The target is a copper(I)-binding protein from Pseudoalteromonas.

Target sequence: MKFIALCLTFFIFNINSALAHTLIIDAQVRAFIPGTSSSVAYFTLENDTKDMRTLVGAEIKGVGRVEIHQHEFIDGMMKMSQLTMLDIAPFSQIKFRPGGLHLMLFEPTKLIKAGETTILKLHFFKGESISIQANIVKLGQE

Starting nanobody, numbered sequentially along the chain: QVQLVETGGGLVQPGGSLRLSCTASGFTLGSRMMTWYRQAPGKQRELVAVISRIGGDTNYTDSVRGRFTISRDNTKNMVYLQMNSLKPEDTAVYYCNVRFDDSWGQGTQVTVSS

This is the structural model for those sequences.
Amino acid sequence: MKFIALCLTFFIFNINSALAHTLIIDAQVRAFIPGTSSSVAYFTLENDTKDMRTLVGAEIKGVGRVEIHQHEFIDGMMKMSQLTMLDIAPFSQIKFRPGGLHLMLFEPTKLIKAGETTILKLHFFKGESISIQANIVKLGQE
Amino acid sequence: QVQLVETGGGLVQPGGSLRLSCTASGFTLGSRMMTWYRQAPGKQRELVAVISRIGGDTNYTDSVRGRFTISRDNTKNMVYLQMNSLKPEDTAVYYCNVRFDDSWGQGTQVTVSS
């Protein structure tokens, strides 16, 4: 009887935290403004590896279509273009923020309500994917 | 505010070794990618070495590759730079920092001279 209890006490639970090779930091999804058909999401990507990573797609639960876009000044004009891929150099960080890189969100399939959360999923070259919980925020977030 | 303290610098002869230490307070180092930089008089600060959050990946500037080793002990909230086969061109103030942060500590002076 005593020896069975001793075997159970030897069970050491080792949990390795941070197994992700790329981190999504401070992810925020802007709620859709009533009467509009699009919204945006922002976050920071950090490549915590010695290898280049290539972002090729994104999904947000409750959103029908998600595209990677950037704003650039070209000849004194703000231009927005869709990217099919985005490279993140080794040990580097890329910020998605107003006036720069962002996710464009189209065709919500359910109410995207400020104060709640959703799931942001990013797809990388060679089929890798990472997911995190993202906060849904109101208009006016910086 | 992040506070980083570098120690372990000193005067050493060419071919010698030093081990630099970086202690952090006000945050957990294991949540962040860490770097060593150096700045010689009259020059810009340059990257020396980088280490991933859990220490699985590292990289170095070419002039120190094979001579310097960055490491970390997240249980002690510490980052290290082992410097071997030191050369006069390694003379500088050495700083540790969180990758992509622009706040700097005092640094630690390393002088390699005969």

All structures and binding outcomes here are computed predictions, and none was measured in an assay.

## Step 1: S52N

With S52N in CDR2, the nanobody was predicted to outperform the starting design. Its S52 had simply rested against target D48, whereas asparagine kept that contact and added a hydrogen bond to the D48 backbone. Next door, binder R53 gained a salt bridge to target E46.

The longer amide probably reached a backbone partner that the serine hydroxyl could not, and it may have helped position R53 too. The swap was carried forward.

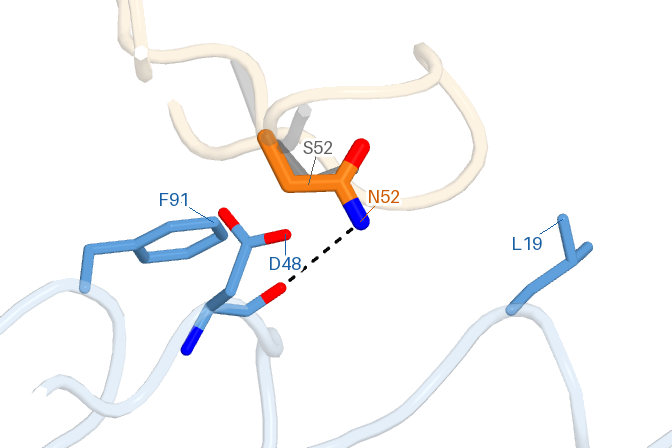
S52N, with the old side chain in gray, the new one in orange and target L19, D48 and F91 in blue. Only one of the repeated predictions is pictured each time, with dashes for its possible hydrogen bonds; the text follows the consensus of the predictions, so the two can differ.

## Step 2: G30S

Predicted affinity after G30S stood about level with that of the best design so far. Neither glycine nor serine made a lasting target contact from this CDR1 position, so the added hydroxyl apparently had nothing to work with. G30 stayed.

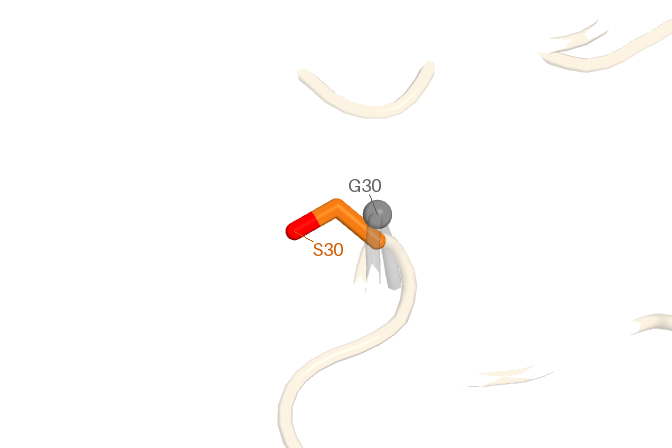
G30S, with no target residue near enough to be drawn.

## Step 3: N52F

As for N52F, the nanobody ended up binding far worse in the prediction. Asparagine had lain against target D48 and hydrogen-bonded to its backbone, but the phenylalanine variant could not be placed reliably on the target. A phenyl ring cannot make that side-chain bond, and it was probably too bulky for this polar spot. N52 was retained.

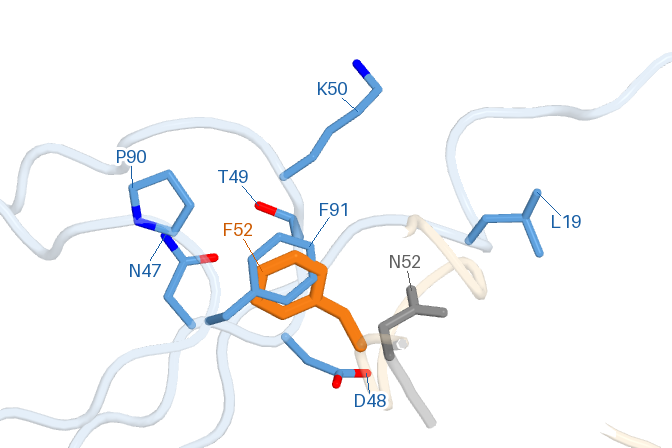
N52F overlaid on the earlier pose, near target N47, D48, T49, K50 and F91.

## Step 4: M33V

With M33V in CDR1, affinity was expected to fall sharply. Binder M33 had lain across target E46, D48 and F91, and no dependable binding arrangement emerged with valine. Methionine is long and flexible, while valine is short and branches next to the backbone, so it likely could not span the same surface. The swap was dropped.

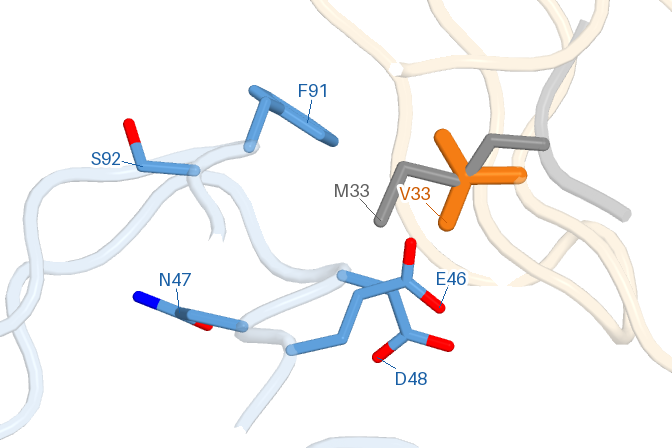
M33V beside target E46, N47, D48, F91 and S92.

## Step 5: F100L

In the computational screen, F100L was predicted to weaken binding greatly. This CDR3 phenylalanine had sat against S92 and Q93 on a target strand, and the leucine variant's position on the target was uncertain. Leucine is also hydrophobic, which suggests that the ring's broad, flat face mattered beyond its greasiness. F100 stayed.

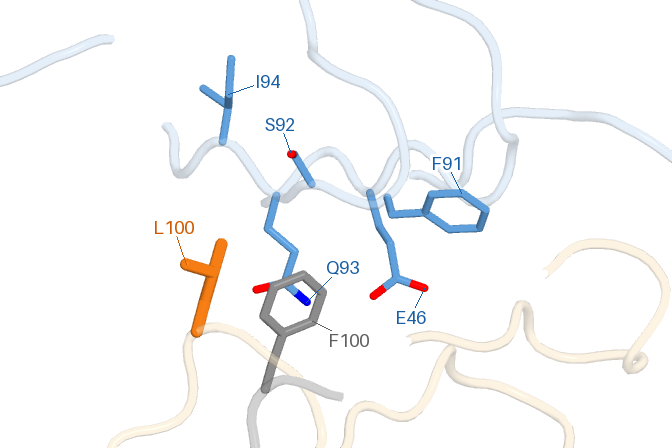
F100L with target E46, F91, S92, Q93 and I94.

## Step 6: M33F

M33F was evaluated for its effect on binding, and the computed call was strongly unfavorable. No convincing complex replaced the one in which methionine touched target E46, D48 and F91. With valine having also lost, hydrophobicity alone seemed insufficient here, and a rigid ring probably could not follow the surface as methionine did. M33 was kept.

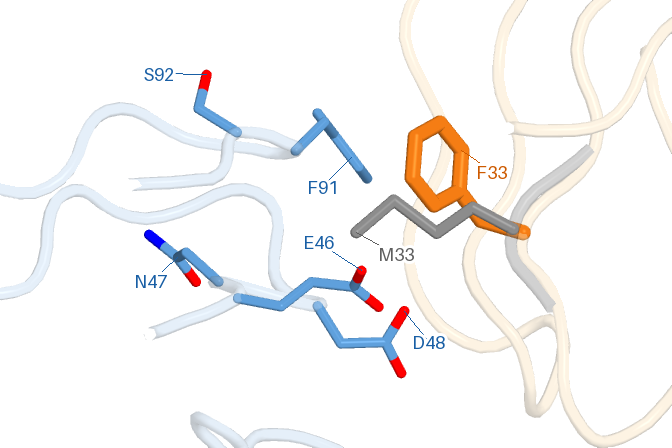
M33F overlaid on the earlier pose, near target E46, D48 and F91.

## Step 7: R53K

Against the R53K variant, the best design so far was predicted to remain much the better binder. In CDR2, R53 had contacted target L23 and D48, formed a salt bridge with E46 and hydrogen-bonded to D48 through its own backbone. The lysine variant gave no trustworthy pose to compare.

Lysine preserved the positive charge, so the loss pointed to arginine's longer reach or its flat guanidinium group, which can pair with both oxygens of a carboxylate. R53 stayed.

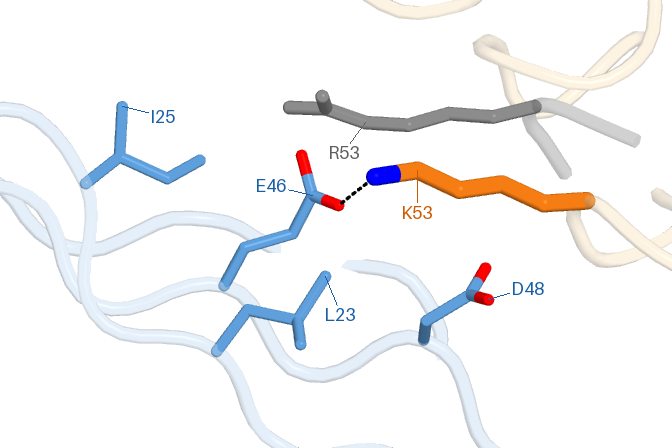
R53K among target L23, I25, E46 and D48.

## Step 8: G56E

Modelled affinity after G56E stood above that of the best design so far. Neither residue held a steady target contact at this CDR2 position, so the contacts did not explain the gain. Replacing glycine can restrict a loop's motion, and glutamate changes its charge, but either explanation would be a guess. The swap was carried forward alongside S52N.

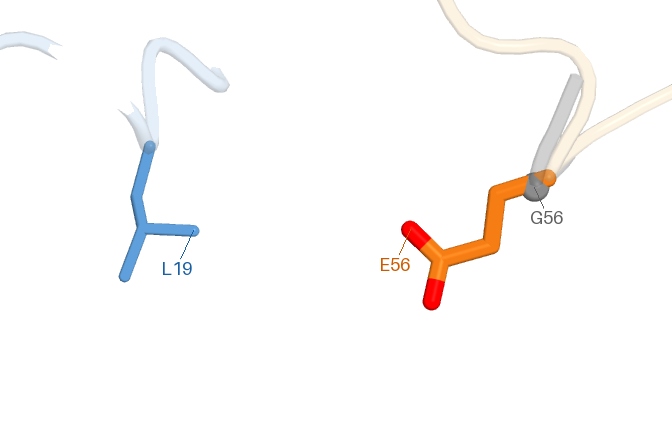
G56E with target L19.

## Step 9: R53I

With R53I, the nanobody came out a far poorer binder in the prediction. Arginine had reached both the hydrophobic L23 and the acidic E46 and D48 of the target, while the isoleucine variant had no well-defined placement. Isoleucine might suit a leucine neighbor, but it cannot form the salt bridge to E46, and its short, branched shape probably fitted poorly. The swap was discarded.

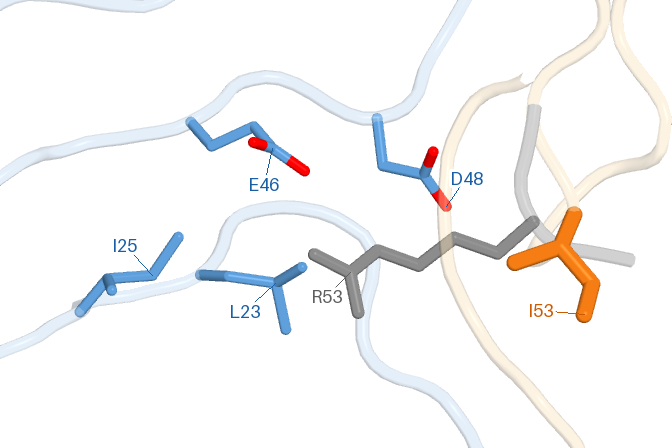
R53I overlaid on the earlier pose, with target L23, I25, E46 and D48.

## Step 10: R99G

After R99G in CDR3, affinity was expected to drop steeply. In the best design so far, R99 hydrogen-bonded to the backbone of target F91 and also leaned against that residue. With glycine, the complex could not be modelled with confidence. Removing the side chain presumably cost those interactions and may have loosened the loop beside binder F100. R99 was retained.

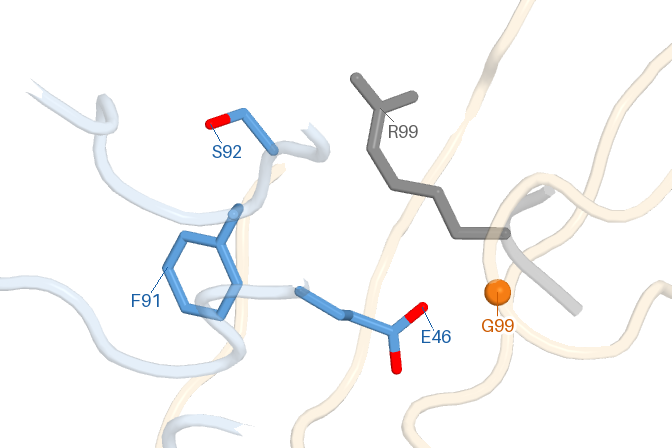
R99G near target E46, F91 and S92.

## Step 11: R53V

R53V was predicted to weaken binding severely. The variant found no reliable seat on the target, where arginine had engaged L23, E46 and D48. Valine is uncharged and even shorter than isoleucine. Together with the lysine result, this suggested that the position needed arginine's particular combination of length, shape and charge. R53 stayed in place.

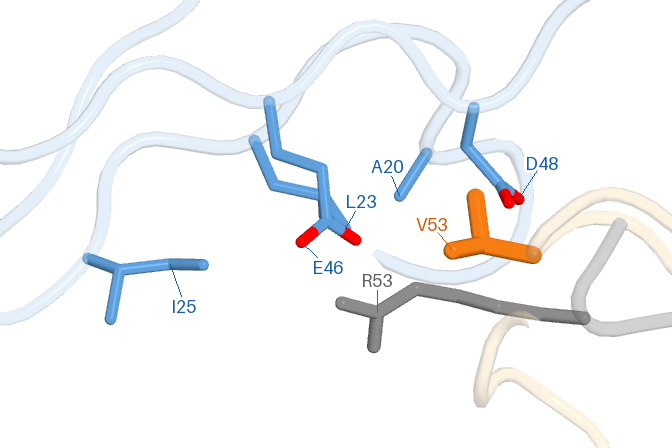
R53V overlaid on the earlier pose, with target A20, L23, I25, E46 and D48.

## Step 12: D57S

For D57S in CDR2, the computed verdict on binding was strongly unfavorable. Aspartate had fitted against target T49, K50 and F91 and hydrogen-bonded to the K50 backbone. Serine kept only the F91 contact, and binder R99 also lost its packing against F91.

Serine was probably too short to hold the target loop at T49 and K50, and the change at R99 suggested that the disturbance spread to CDR3. D57 was kept.

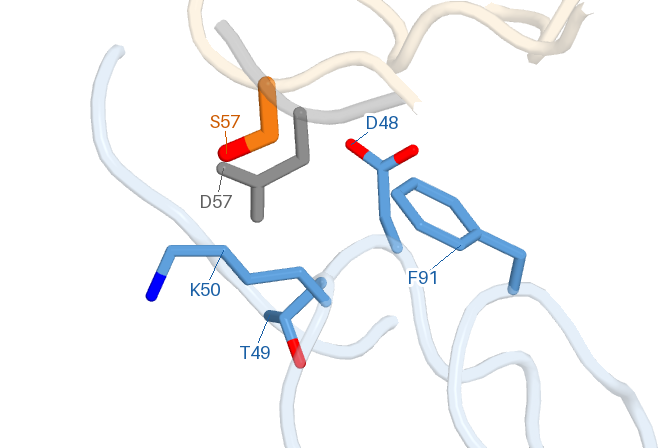
D57S beside target D48, T49, K50 and F91.

## Step 13: N59Y

The N59Y variant was predicted to outperform the best design so far. Both asparagine and tyrosine touched target F91 from this CDR2 position, so the partner did not change. The quality of the contact may have, since an aromatic ring offers phenylalanine a broader nonpolar surface than a small amide does. The swap joined S52N and G56E.

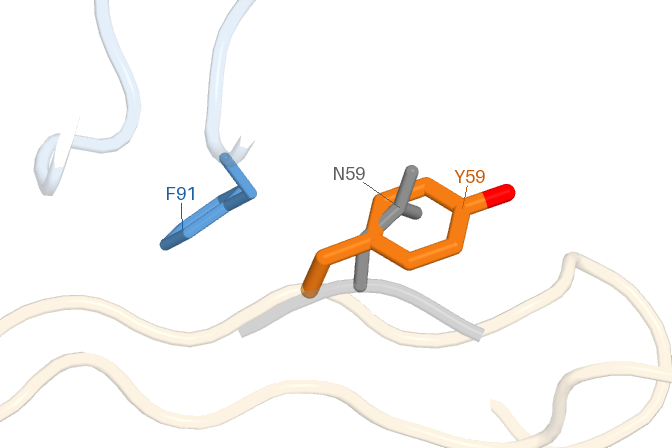
N59Y with target F91.

## Step 14: T58V

Computed affinity after T58V was roughly level with that of the best design so far. Threonine only grazed target F91 from this CDR2 position, and so did valine. The two are similar in shape, and trading a hydroxyl for a methyl apparently mattered little at so marginal a contact. T58 stayed.

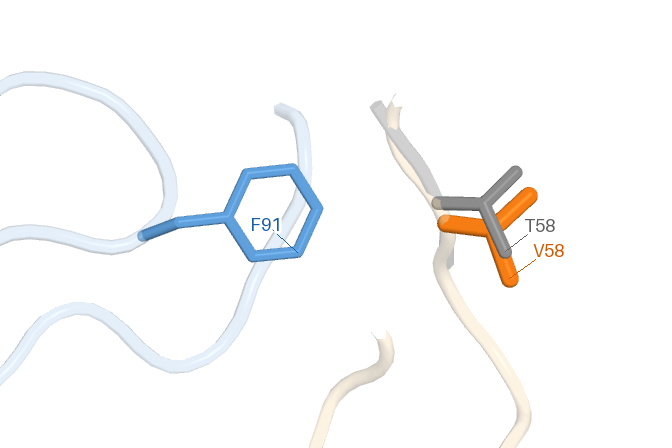
T58V with target F91.

## Step 15: M33Y

As for M33Y, predicted binding ended up far worse. Methionine had fitted against target E46, D48 and F91, whereas the tyrosine variant's binding mode was left unresolved. As with phenylalanine, a rigid ring probably suited the space poorly, and adding a hydroxyl did not rescue it. M33 was retained.

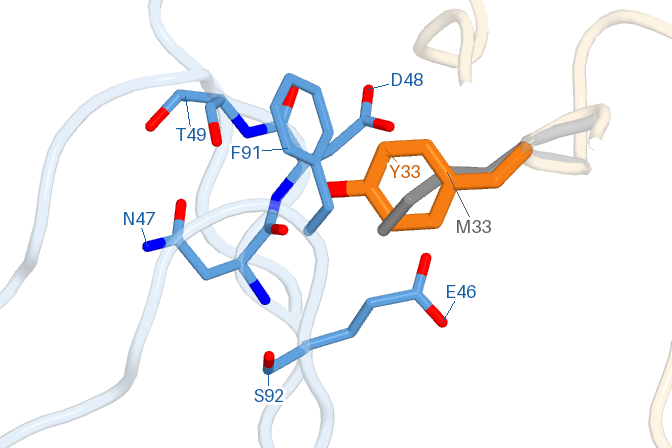
M33Y overlaid on the earlier pose, near target E46, D48, T49 and F91.

## The overall best design

The best design came from step 13 and carried S52N, G56E and N59Y. It was predicted to bind far better than the starting nanobody, although confidence in its modelled interface was only moderate.

Final sequence: QVQLVETGGGLVQPGGSLRLSCTASGFTLGSRMMTWYRQAPGKQRELVAVINRIGEDTYYTDSVRGRFTISRDNTKNMVYLQMNSLKPEDTAVYYCNVRFDDSWGQGTQVTVSS

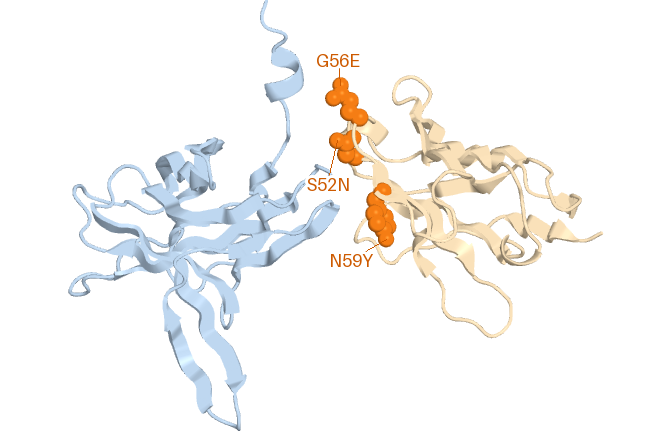
The whole final complex, with the target in pale blue, the binder in pale orange and the side chains changed by S52N, G56E and N59Y as orange spheres.

## What this target wants from a binder

The predictions favored a binder that held two neighboring stretches of the target, E46 to K50 and F91 to Q93. Along the first, they favored polar side chains of the right reach: binder N52 bonding to the D48 backbone, D57 bonding to the K50 backbone, and R53 pairing with E46 while touching L23 and D48. The binder's flexible M33 linked the two stretches.

Along the second, the favored binder set an aromatic Y59 against target F91, used R99 to bond to the F91 backbone, and laid F100 over S92 and Q93, with a further contact to E46. Binder V50 also touched F91 but was never varied. Glutamate was preferred to glycine at binder position 56 for no clear structural reason, and the swaps at 30 and 58 made little difference.

The predictions argued against valine or an aromatic ring at binder position 33, a bulky ring at 52, and trimming the side chains at 57 or 99. Even the conservative-looking R53K and F100L carried large predicted losses, so matching charge or hydrophobicity without matching shape appeared not to be enough.